Reading an antibody interface with ferrous iron transport protein A

The target is ferrous iron transport protein A from Fervidicoccus, possibly a single domain of it: MKKLSEVAEGELVNVIEINGGDGLKQKLFRLGIMPGTEIKVIRNSIGPIIAEVRGVQIAIGRGMASKIIVIEKESFKKGMGDSKDYLSR

The starting binder is an antibody Fv: VH: EVQLVESGGGVVQPGGSLRLSCVASGFSFRRYMFNWVRQAPGKGLEWVAFVSFSGRMKYYAESVRGRFTISRDDSKNTVFLQMDSLRPEDTAIYYCAKDPGNYESSDFNYALAHWGQGTLVTVSS VL: QSALTQPASVSGSPGQSITISCTGTSSDVGRLNYVSWYRQHPGEAPKAIIFDVSKRPSGISNRFSGSKFGNTASLTISGLQAEDEADYYCAAMSFPPFLLFGGGTKVTVL

The predicted pose of the binder on its target:
């Protein structure tokens, strides 16, 4: 697990936890960022993190990004398909 | 096979307490988030509580805030709902449900893909 | 906060299509694509049939489709069959609470 601020450009991650107060969590929830959210890191160099969340690009300040705990998605790095990730009945 | 099995329901008097358990099998428990959802007799579904992957983020419906506590124990593959100060309006079938695990680029983990059979809680005098 | 609004009942004849509406606000249904639908047969636990507005879990017939326009999501059941007779619930992400369910719609197959 790592901070969103530490994720390389072009990687896909899932949000595991938000390490912040209720105000930060509310702001992130309004952007659709909460535990389980998938994020694609578009740009991470100087300035805000540019991320894609459900097809919308947003800018996340580095302070906020450092409080978003994420994990790399093995399925996206390994080329896993869409519907195969859902449990069958 | 994915299974969620609730237990711990029963009949209690108002003001009493119960602890519900949801034992999970057939998947990597720590990679999922869990919810409790209840359904009063003849009524619709009501979301009750949520616990994140780590167990550190927890959210509750306003109707149960301060009375109910959700938790998880990854070593036992079990989700708990501690219910204190029970009221007659808490009478319901309580379901444990988990998300599908979002491995697709467009997906979010808030659909309740798998549900247990439910456990009945009756609060009556 | 209030439940999402669904019609209390919808009926149709075998082979027809029916649509169930789920109306929320710009803070839930209208905000993000976190809308799901659940079917519940009598005496059974709910079963997810649609997630992310329009996607079907594995094993769910393509007769079920979902859509969203503004603050209203819709579930369409085409080729209505006897086994479709059940209660149907929509849900959307809201803050707080984390999930918000609709009041449910009873589908009757005539």
């Amino acid at each position: 697990m790592k901070k969103l601020s530490e994720v390389a450009e072009g990687e896909l991650v899932n949000v595991i936890e938000i390490n912040g107060g209720d105000g930060l969590k509310q702001k992130l929830f309004r952007l659709g960022i909460m535990p389980g959210t998938e994020i694609k890191v578009i740009r991470n160099s100087i300035g805000p993190i540019i991320a894609e969340v459900r097809g919308v690009q947003i800018a996340i300040g580095r302070g906020m990004a450092s409080k978003i705990i994420v994990i790399e998605k093995e399925s996206f790095k390994k080329g896993m398909g869409d519907s195969k990730d859902y449990l069958s009945r | 096979e994915v299974q969620l099995v609730e237990s711990g329901g029963g009949v209690v008097q108002p003001g009493g307490s119960l602890r519900l358990s949801c034992v999970a099998s057939g998947f990597s428990f720590r990679r999922y988030m869990f919810n409790w959802v209840r359904q009063a007799p003849g009524k619709g579904l009501e979301w009750v509580a949520f616990v994140s992957f780590s167990g550190r983020m927890k959210y509750y419906a306003e109707s149960v805030r301060g009375r109910f506590t959700i938790s998880r124990d990854d070593s036992k593959n079990t989700v708990f709902l501690q219910m204190d100060s029970l009221r007659p309006e808490d009478t319901a079938i309580y379901y444990c449900a988990k998300d599908p695990g979002n491995y697709e680029s467009s997906d979010f983990n808030y659909a309740l893909a798998h549900w247990g059979q439910g456990t009945l809680v009756t609060v009556s005098s | 906060q209030s439940a999402l609004t669904q019609p209390a009942s919808v009926s149709g004849s075998p082979g027809q299509s029916i649509t169930i509406s789920c109306t929320g606000t710009s803070s839930d249904v209208g905000r993000l694509n976190y809308v799901s639908w659940y079917r519940q047969h009598p005496g059974e636990a709910p079963k997810a049939i649609i997630f992310d507005v329009s996607k079907r879990p594995s094993g769910i017939s393509n007769r079920f489709s979902g859509s969203k326009f503004g603050n209203t999501a819709s579930l369409t059941i085409s080729g209505l069959q006897a086994e479709d007779e059940a209660d149907y619930y929509c849900a959307a992400m809201s803050f707080p609470p984390f999930l918000l369910f609709g009041g449910g719609t009873k589908v009757t197959v005539l």

Binder residues carry H: for the heavy chain or L: for the light chain, and residues without a prefix belong to the target. Numbering runs sequentially along each chain.

Where does the starting binder sit? Both chains gather around the nonpolar pair M34 and P35. CDR-H2 extends toward E17, I18 and K25, CDR-L3 lies against Q26 and F29, and L:D52 forms a salt bridge with the target's R54. All the structures and outcomes here are computed, and none comes from a laboratory measurement. Each trial changes the parent, meaning the best design so far, and is judged against it.

Gain, loss or no change from H:M57H with H:H114V?

Prediction: a large loss. In the parent, H:M57 of CDR-H2 lies among E17, I18, K25, F29 and P35, while H:H114 of CDR-H3 has no lasting contact. A rigid, polar ring may fit poorly where flexible methionine sits, but the variant cannot be placed reliably on the target, and either substitution could be responsible. The parent stays.

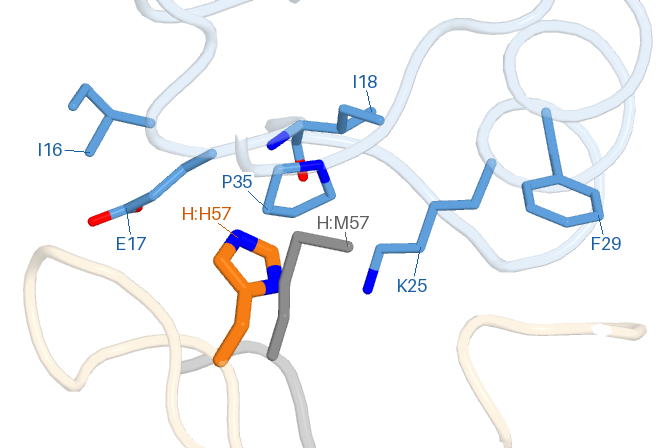
H:M57H beside E17, I18, K25, F29 and P35, with the old side chain gray, the new one orange and target residues blue. In every panel, a dashed line is a polar contact in that particular model; the text counts only contacts that most of the models share.

What's the binding verdict on H:M33L?

Prediction: indifferent, with no real change. Leucine at this CDR-H1 position rests on P35 just as methionine does, and a shift in pose brings L:F98 against F29. Either nonpolar side chain seems adequate for covering the proline. The parent keeps methionine.

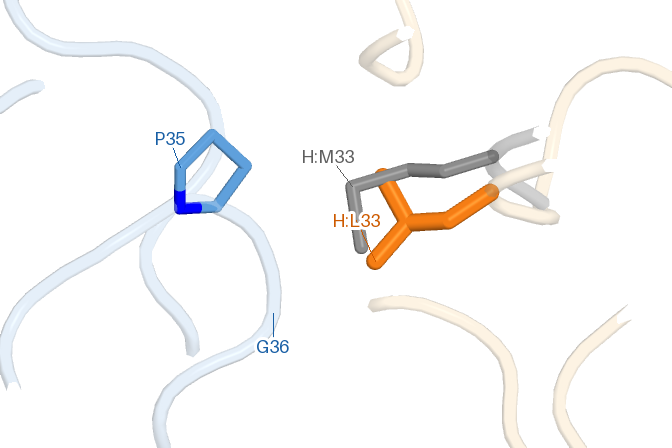
H:M33L beside P35 and G36.

Does the variant with H:S54R and L:D28G hold the target more tightly?

Prediction: seemingly yes. Serine in CDR-H2 only grazes E17, whereas the longer, positive arginine forms a salt bridge with it and reaches M1 and I16. Position L:28, in CDR-L1, has no steady contact either way. The pose moves, and L:R31 gives up its hydrogen bonds to the backbone of F29 and R30. Arginine offers the more visible explanation, though this trial cannot divide the credit. Both substitutions enter the parent.

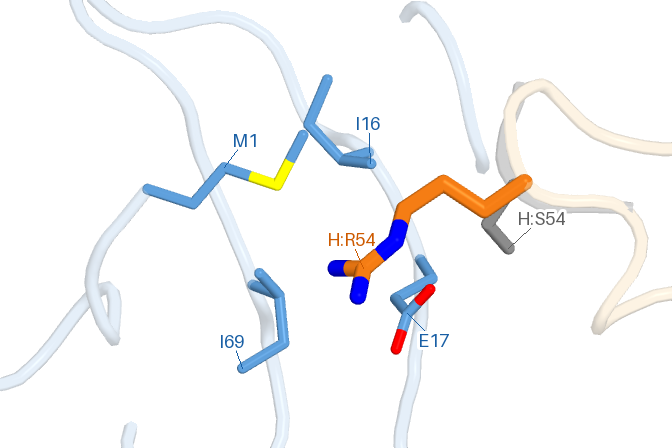
H:S54R beside M1, I16, E17 and I69.

Does H:M57N leave affinity intact?

Prediction: yes, it stays about the same. The shorter asparagine loses methionine's reach to K25 and F29, but keeps E17, I18 and P35 and hydrogen bonds to the I18 backbone. As the pose adjusts, H:F53 moves from P35 to F76. A polar bond plausibly makes up for lost packing. The parent is unchanged.

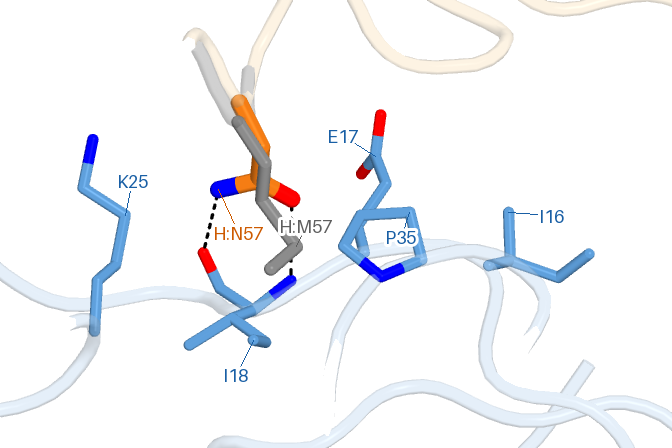
H:M57N near E17, I18, K25 and P35, with the old binder laid onto the new pose.

Is H:S106Y with L:P97W an improvement or a regression in binding?

Prediction: a severe regression. H:S106 of CDR-H3 only brushes E38 and K73, while L:P97 of CDR-L3 rests on F29. Large rings might crowd the interface, and removing proline might reshape its loop, but the variant has no trustworthy pose to settle the matter. Neither substitution is kept.

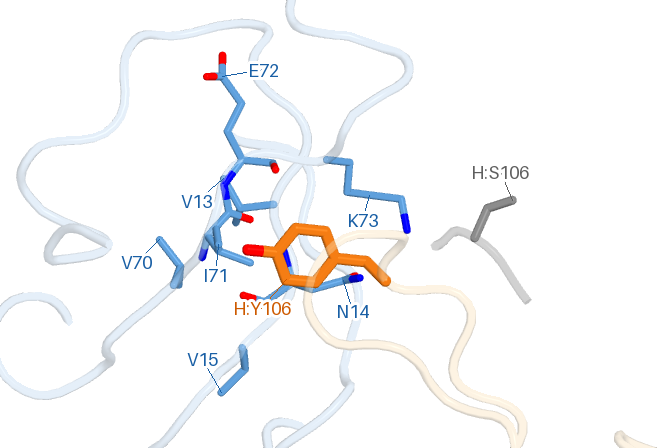
H:S106Y near N14, I71, E72 and K73, with the variant laid onto the parent's pose.

Do H:Y110R, L:Y34K and L:P97V together bring a gain, a loss or no change?

Prediction: a large loss. The parent's H:Y110, in CDR-H3, covers M34, P35 and G36 and hydrogen bonds to T37 and the backbone of P35 and T37. L:Y34 of CDR-L1 meets M34 and the target's R54, and L:P97 meets F29. No dependable pose emerges for the variant. Placing positive charges against a nonpolar patch and beside an arginine is probably costly, though no single substitution can be blamed. All are discarded.

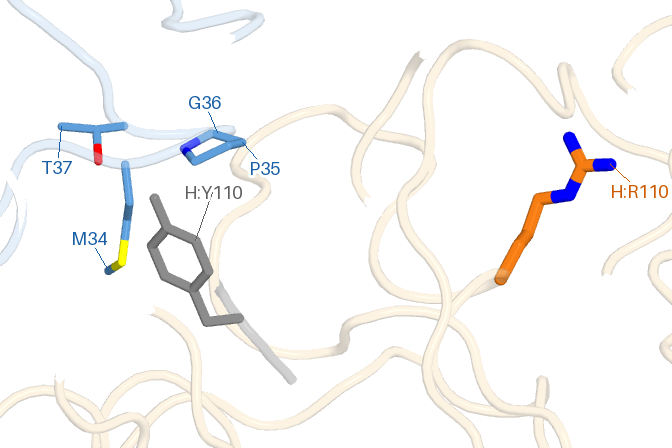
H:Y110R near M34, P35, G36 and T37, with the variant laid onto the parent's pose.

What's the verdict on combining H:R31G, H:M57N and L:F98W?

Prediction: favorable, with stronger binding expected. In CDR-L3, the larger tryptophan reaches M34 and P35, where the parent's phenylalanine makes no steady contact. H:N57 again trades packing for a bond to the I18 backbone, and H:G31 in CDR-H1 skims M80, replacing an unengaged arginine. The pose shifts, and L:Y34 gains a hydrogen bond to the target's R54. Since H:M57N alone is neutral, the gain presumably needs at least one of its companions. All three are carried forward.

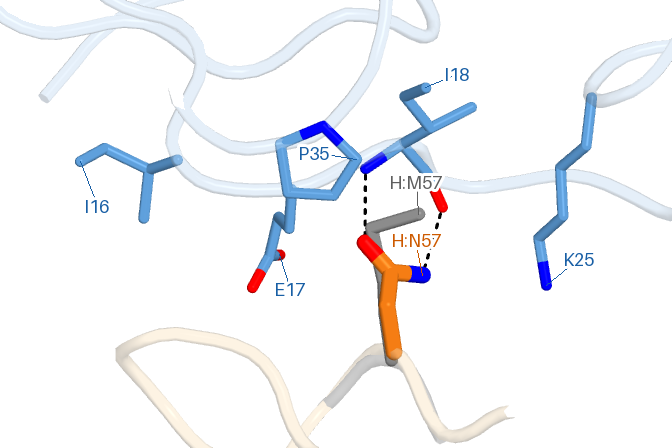
H:M57N near I16, E17, I18 and P35, with the old binder laid onto the new pose.

Do H:R54A and H:N102P tighten the binder's hold?

Prediction: seemingly not; the grip stays similar. Alanine loses M1 but still touches E17 and bonds to it through its own backbone. In CDR-H3, proline settles on F76 and K77, where asparagine only skims K77 and Y86. The salt bridge from H:R56 to E17 disappears as other backbone bonds to E17 form, so the exchanges may cancel. The parent stands.

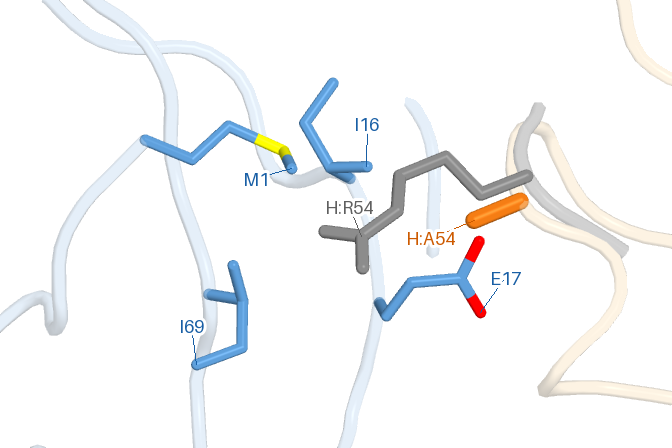
H:R54A beside M1, I16, E17 and I69.

Does affinity survive H:D107S?

Prediction: yes, it is intact. This CDR-H3 aspartate forms a salt bridge with the target's R54, whereas serine merely grazes E38. L:Y34 also loses its bond to R54, while the H:S106 backbone gains one to K73. The salt bridge may be worth little overall, since pairing charges means partly stripping them of water. Aspartate remains.

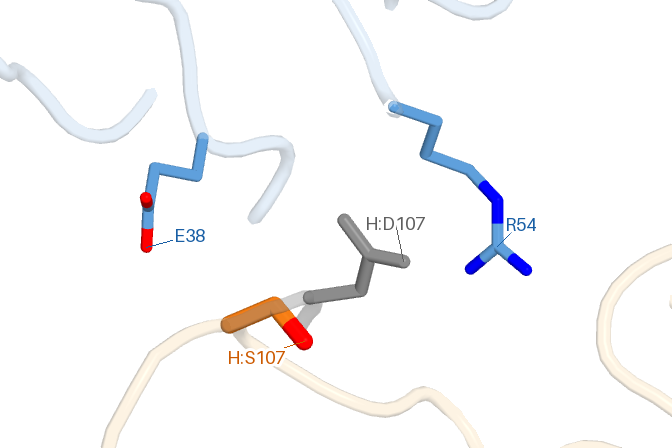
H:D107S beside the target's E38 and R54.

Is L:Y34W with L:S58Y an improvement or a regression over the parent?

Prediction: neither; it binds on par. Tryptophan gives up tyrosine's hydrogen bond to the target's R54 but stays against it and adds M34, perhaps an even trade. Position L:58, in CDR-L2, remains marginal, brushing D85 instead of Y86 and L87. Neither is adopted.

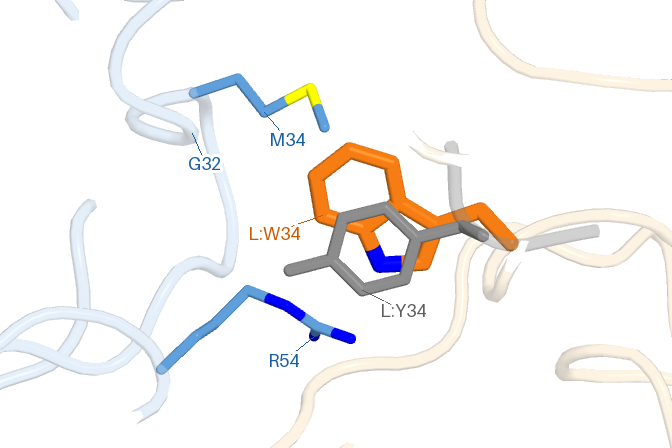
L:Y34W beside the target's G32, M34 and R54.

Gain, loss or no change from L:F95Q?

Prediction: a loss. This CDR-L3 phenylalanine lies along a target helix, against K25, Q26 and F29. Glutamine hardly reaches Q26 and F29, and although L:P96 picks up F29, L:W98 comes away from M34 and P35. This lone substitution suggests that the broad, nonpolar ring both covers the helix and helps position its loop. Phenylalanine stays.

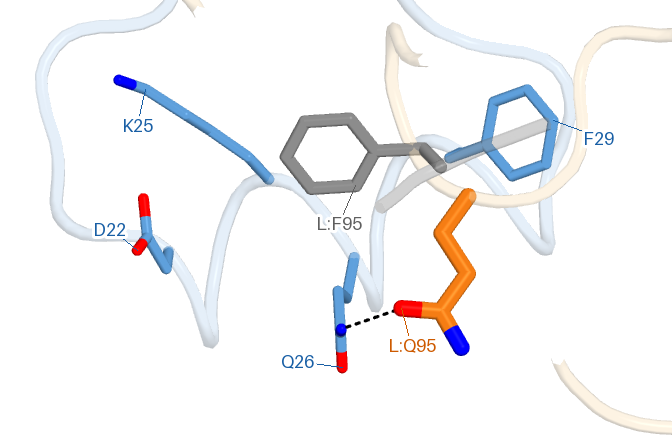
L:F95Q beside D22, K25, Q26 and F29.

What's the binding verdict on H:E104P?

Prediction: indifferent, with little change. Glutamate in CDR-H3 only skims S88 and R89, while proline sits against K73 and F76. In the shifted pose H:Y103 also meets F76, but H:F108 leaves G36. The added contacts do not explain the flat result, and the substitution is set aside.

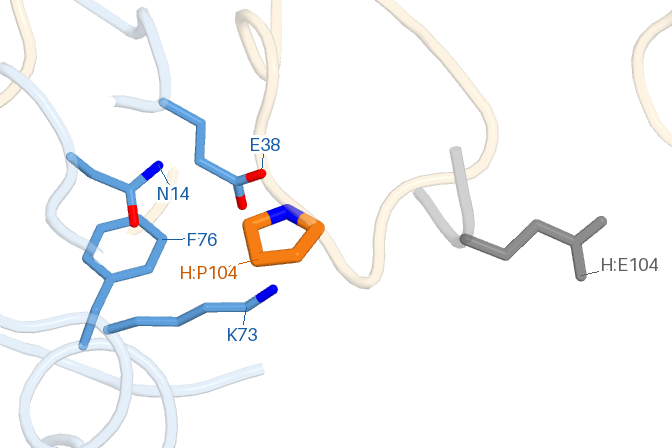
H:E104P near N14, E38, K73 and F76, with the old binder laid onto the new pose.

Does the H:F27V variant hold on more tightly?

Prediction: seemingly not; its grip is much the same. Phenylalanine in CDR-H1 scarcely meets D82, and valine has no steady contact. The pose moves, bringing H:Y103 to N14, I16 and I71 while H:F53 leaves F76. This peripheral ring appears to contribute little, and the parent is retained.

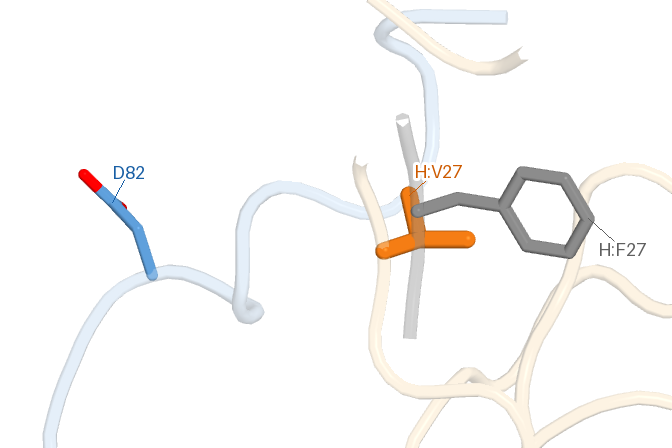
H:F27V beside D82.

Do H:N57W and L:R56E leave affinity intact?

Prediction: no, it drops. Tryptophan touches K25 and P35 but forfeits asparagine's bond to the I18 backbone. H:R56 loses its salt bridge to E17, and L:W98 leaves P35. In CDR-L2, L:R56E removes only a faint contact with R89. A bulky ring at H:57 may displace its neighbors, although the charge reversal could also matter. Both are rejected.

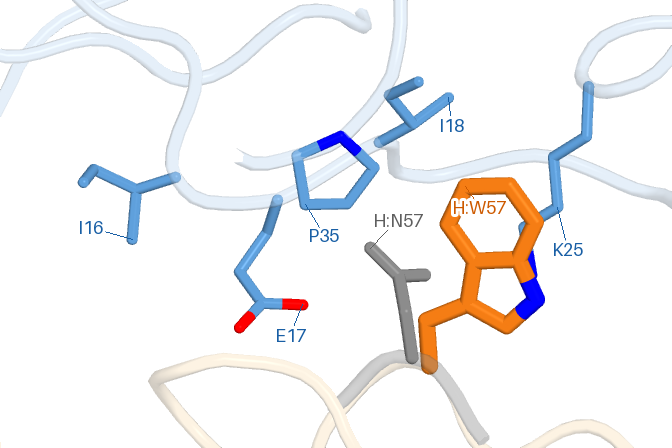
H:N57W beside E17, I18, K25 and P35.

In binding terms, is H:Y59I an improvement or a regression?

Prediction: neither; it matches the parent. Tyrosine in CDR-H2 leans on K25, whereas isoleucine meets F29, a turn further along the helix. With the shift, L:F95 loses K25 and H:Y32 finds M80. One nonpolar contact seems able to stand in for another here. Tyrosine is kept.

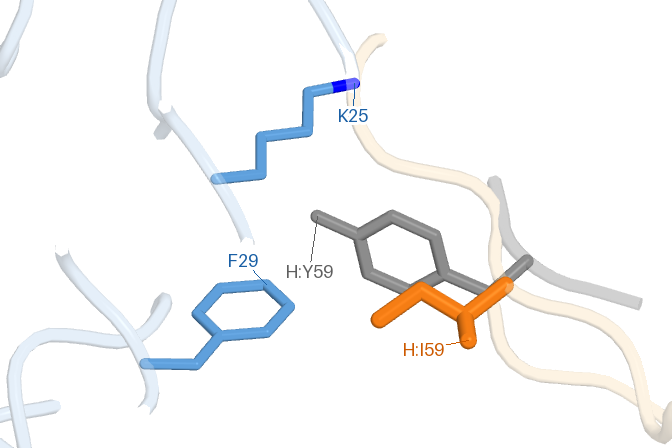
H:Y59I beside K25 and F29.

Gain, loss or no change from H:Y110H with L:W98I?

Prediction: a large loss. Both parent rings cover M34 and P35. Histidine instead touches G36 and bonds to its backbone, abandoning tyrosine's bonds to P35 and T37, while isoleucine makes no lasting contact. The binder adopts a different pose. The smaller side chains probably leave the central patch poorly covered, though their separate effects are unknown. The parent stays.

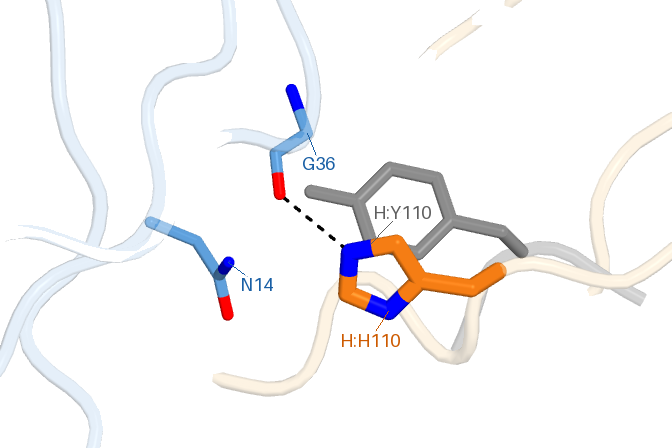
H:Y110H near N14 and G36, with the old binder laid onto the new pose.

What's the verdict on H:F108V with L:F95V?

Prediction: unfavorable, with much weaker binding expected. In CDR-H3, H:F108 lies on G36, where the lack of a side chain lets a flat ring approach closely; valine touches T37 instead. At L:95, valine only grazes F29 and loses K25 and Q26. Together with L:F95Q, this suggests the helix needs reach as well as nonpolar character, though H:F108V may share the blame. Neither is kept.

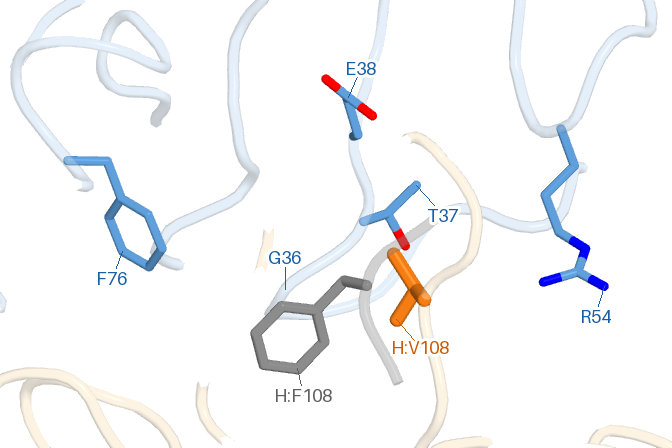
H:F108V beside G36, T37, E38 and F76.

Does the H:R56G variant grip the target more tightly?

Prediction: seemingly yes. Arginine in CDR-H2 lies against E17 and forms a salt bridge with it, while glycine hardly touches it, so the contacts do not explain the gain. Glycine may ease the loop's turn, or relieve repulsion from nearby H:R54. The substitution is carried forward.

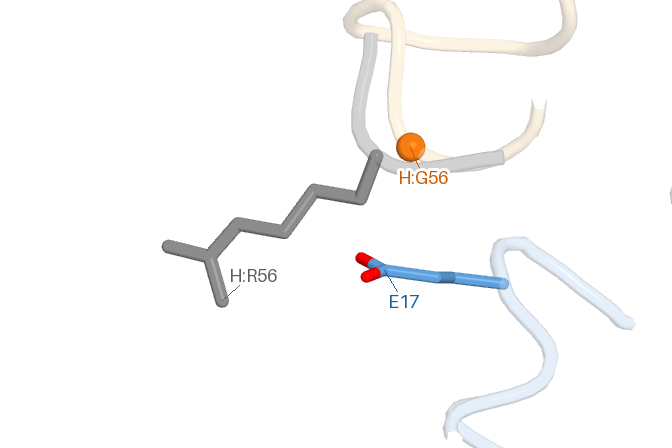
H:R56G beside E17.

The best design overall carries H:R31G, H:S54R, H:R56G, H:M57N, L:D28G and L:F98W. Its interface is confidently modelled, and it is predicted to bind far better than the starting binder.

Its sequence is: VH: EVQLVESGGGVVQPGGSLRLSCVASGFSFRGYMFNWVRQAPGKGLEWVAFVSFRGGNKYYAESVRGRFTISRDDSKNTVFLQMDSLRPEDTAIYYCAKDPGNYESSDFNYALAHWGQGTLVTVSS VL: QSALTQPASVSGSPGQSITISCTGTSSGVGRLNYVSWYRQHPGEAPKAIIFDVSKRPSGISNRFSGSKFGNTASLTISGLQAEDEADYYCAAMSFPPWLLFGGGTKVTVL

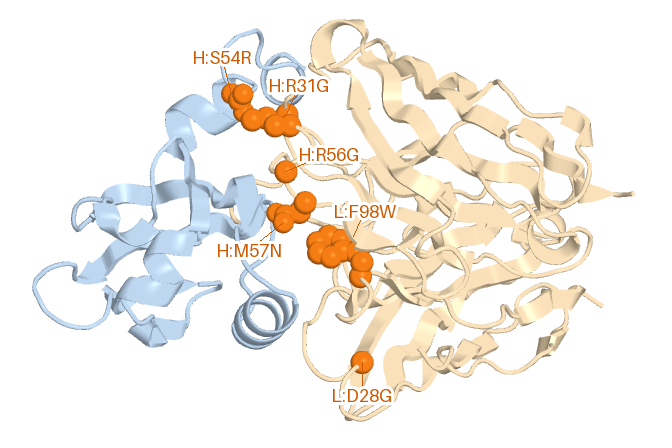
The whole final complex, with the target pale blue, the binder pale orange and side chains that differ from the start as orange spheres.

What, then, does this target want? The predictions favor aromatic cover over M34, P35 and G36: tyrosine at H:110, which also hydrogen bonds to P35 and T37, tryptophan at L:98 and phenylalanine at H:108. The evidence for each comes from combined substitutions. They also favor phenylalanine at L:95 against the helix bearing K25, Q26 and F29, a preference supported by a lone substitution.

Near E17 and I18, the predictions favor glycine over arginine at H:56, and accept either methionine for packing or asparagine for a backbone bond at H:57. Arginine at H:54 arrives with a gain but appears replaceable. H:33, H:59 and L:34 tolerate the alternative nonpolar or aromatic side chains tried, and the salt bridge from H:107 seems optional.

The predictions argue against shrinking the central aromatic residues or making them polar or charged. With less certainty, they discourage rings at H:57, bulk at H:106 and replacing proline at L:97, each tried only alongside other substitutions. Above all, they favor preserving the aromatic core over collecting extra contacts at its edge.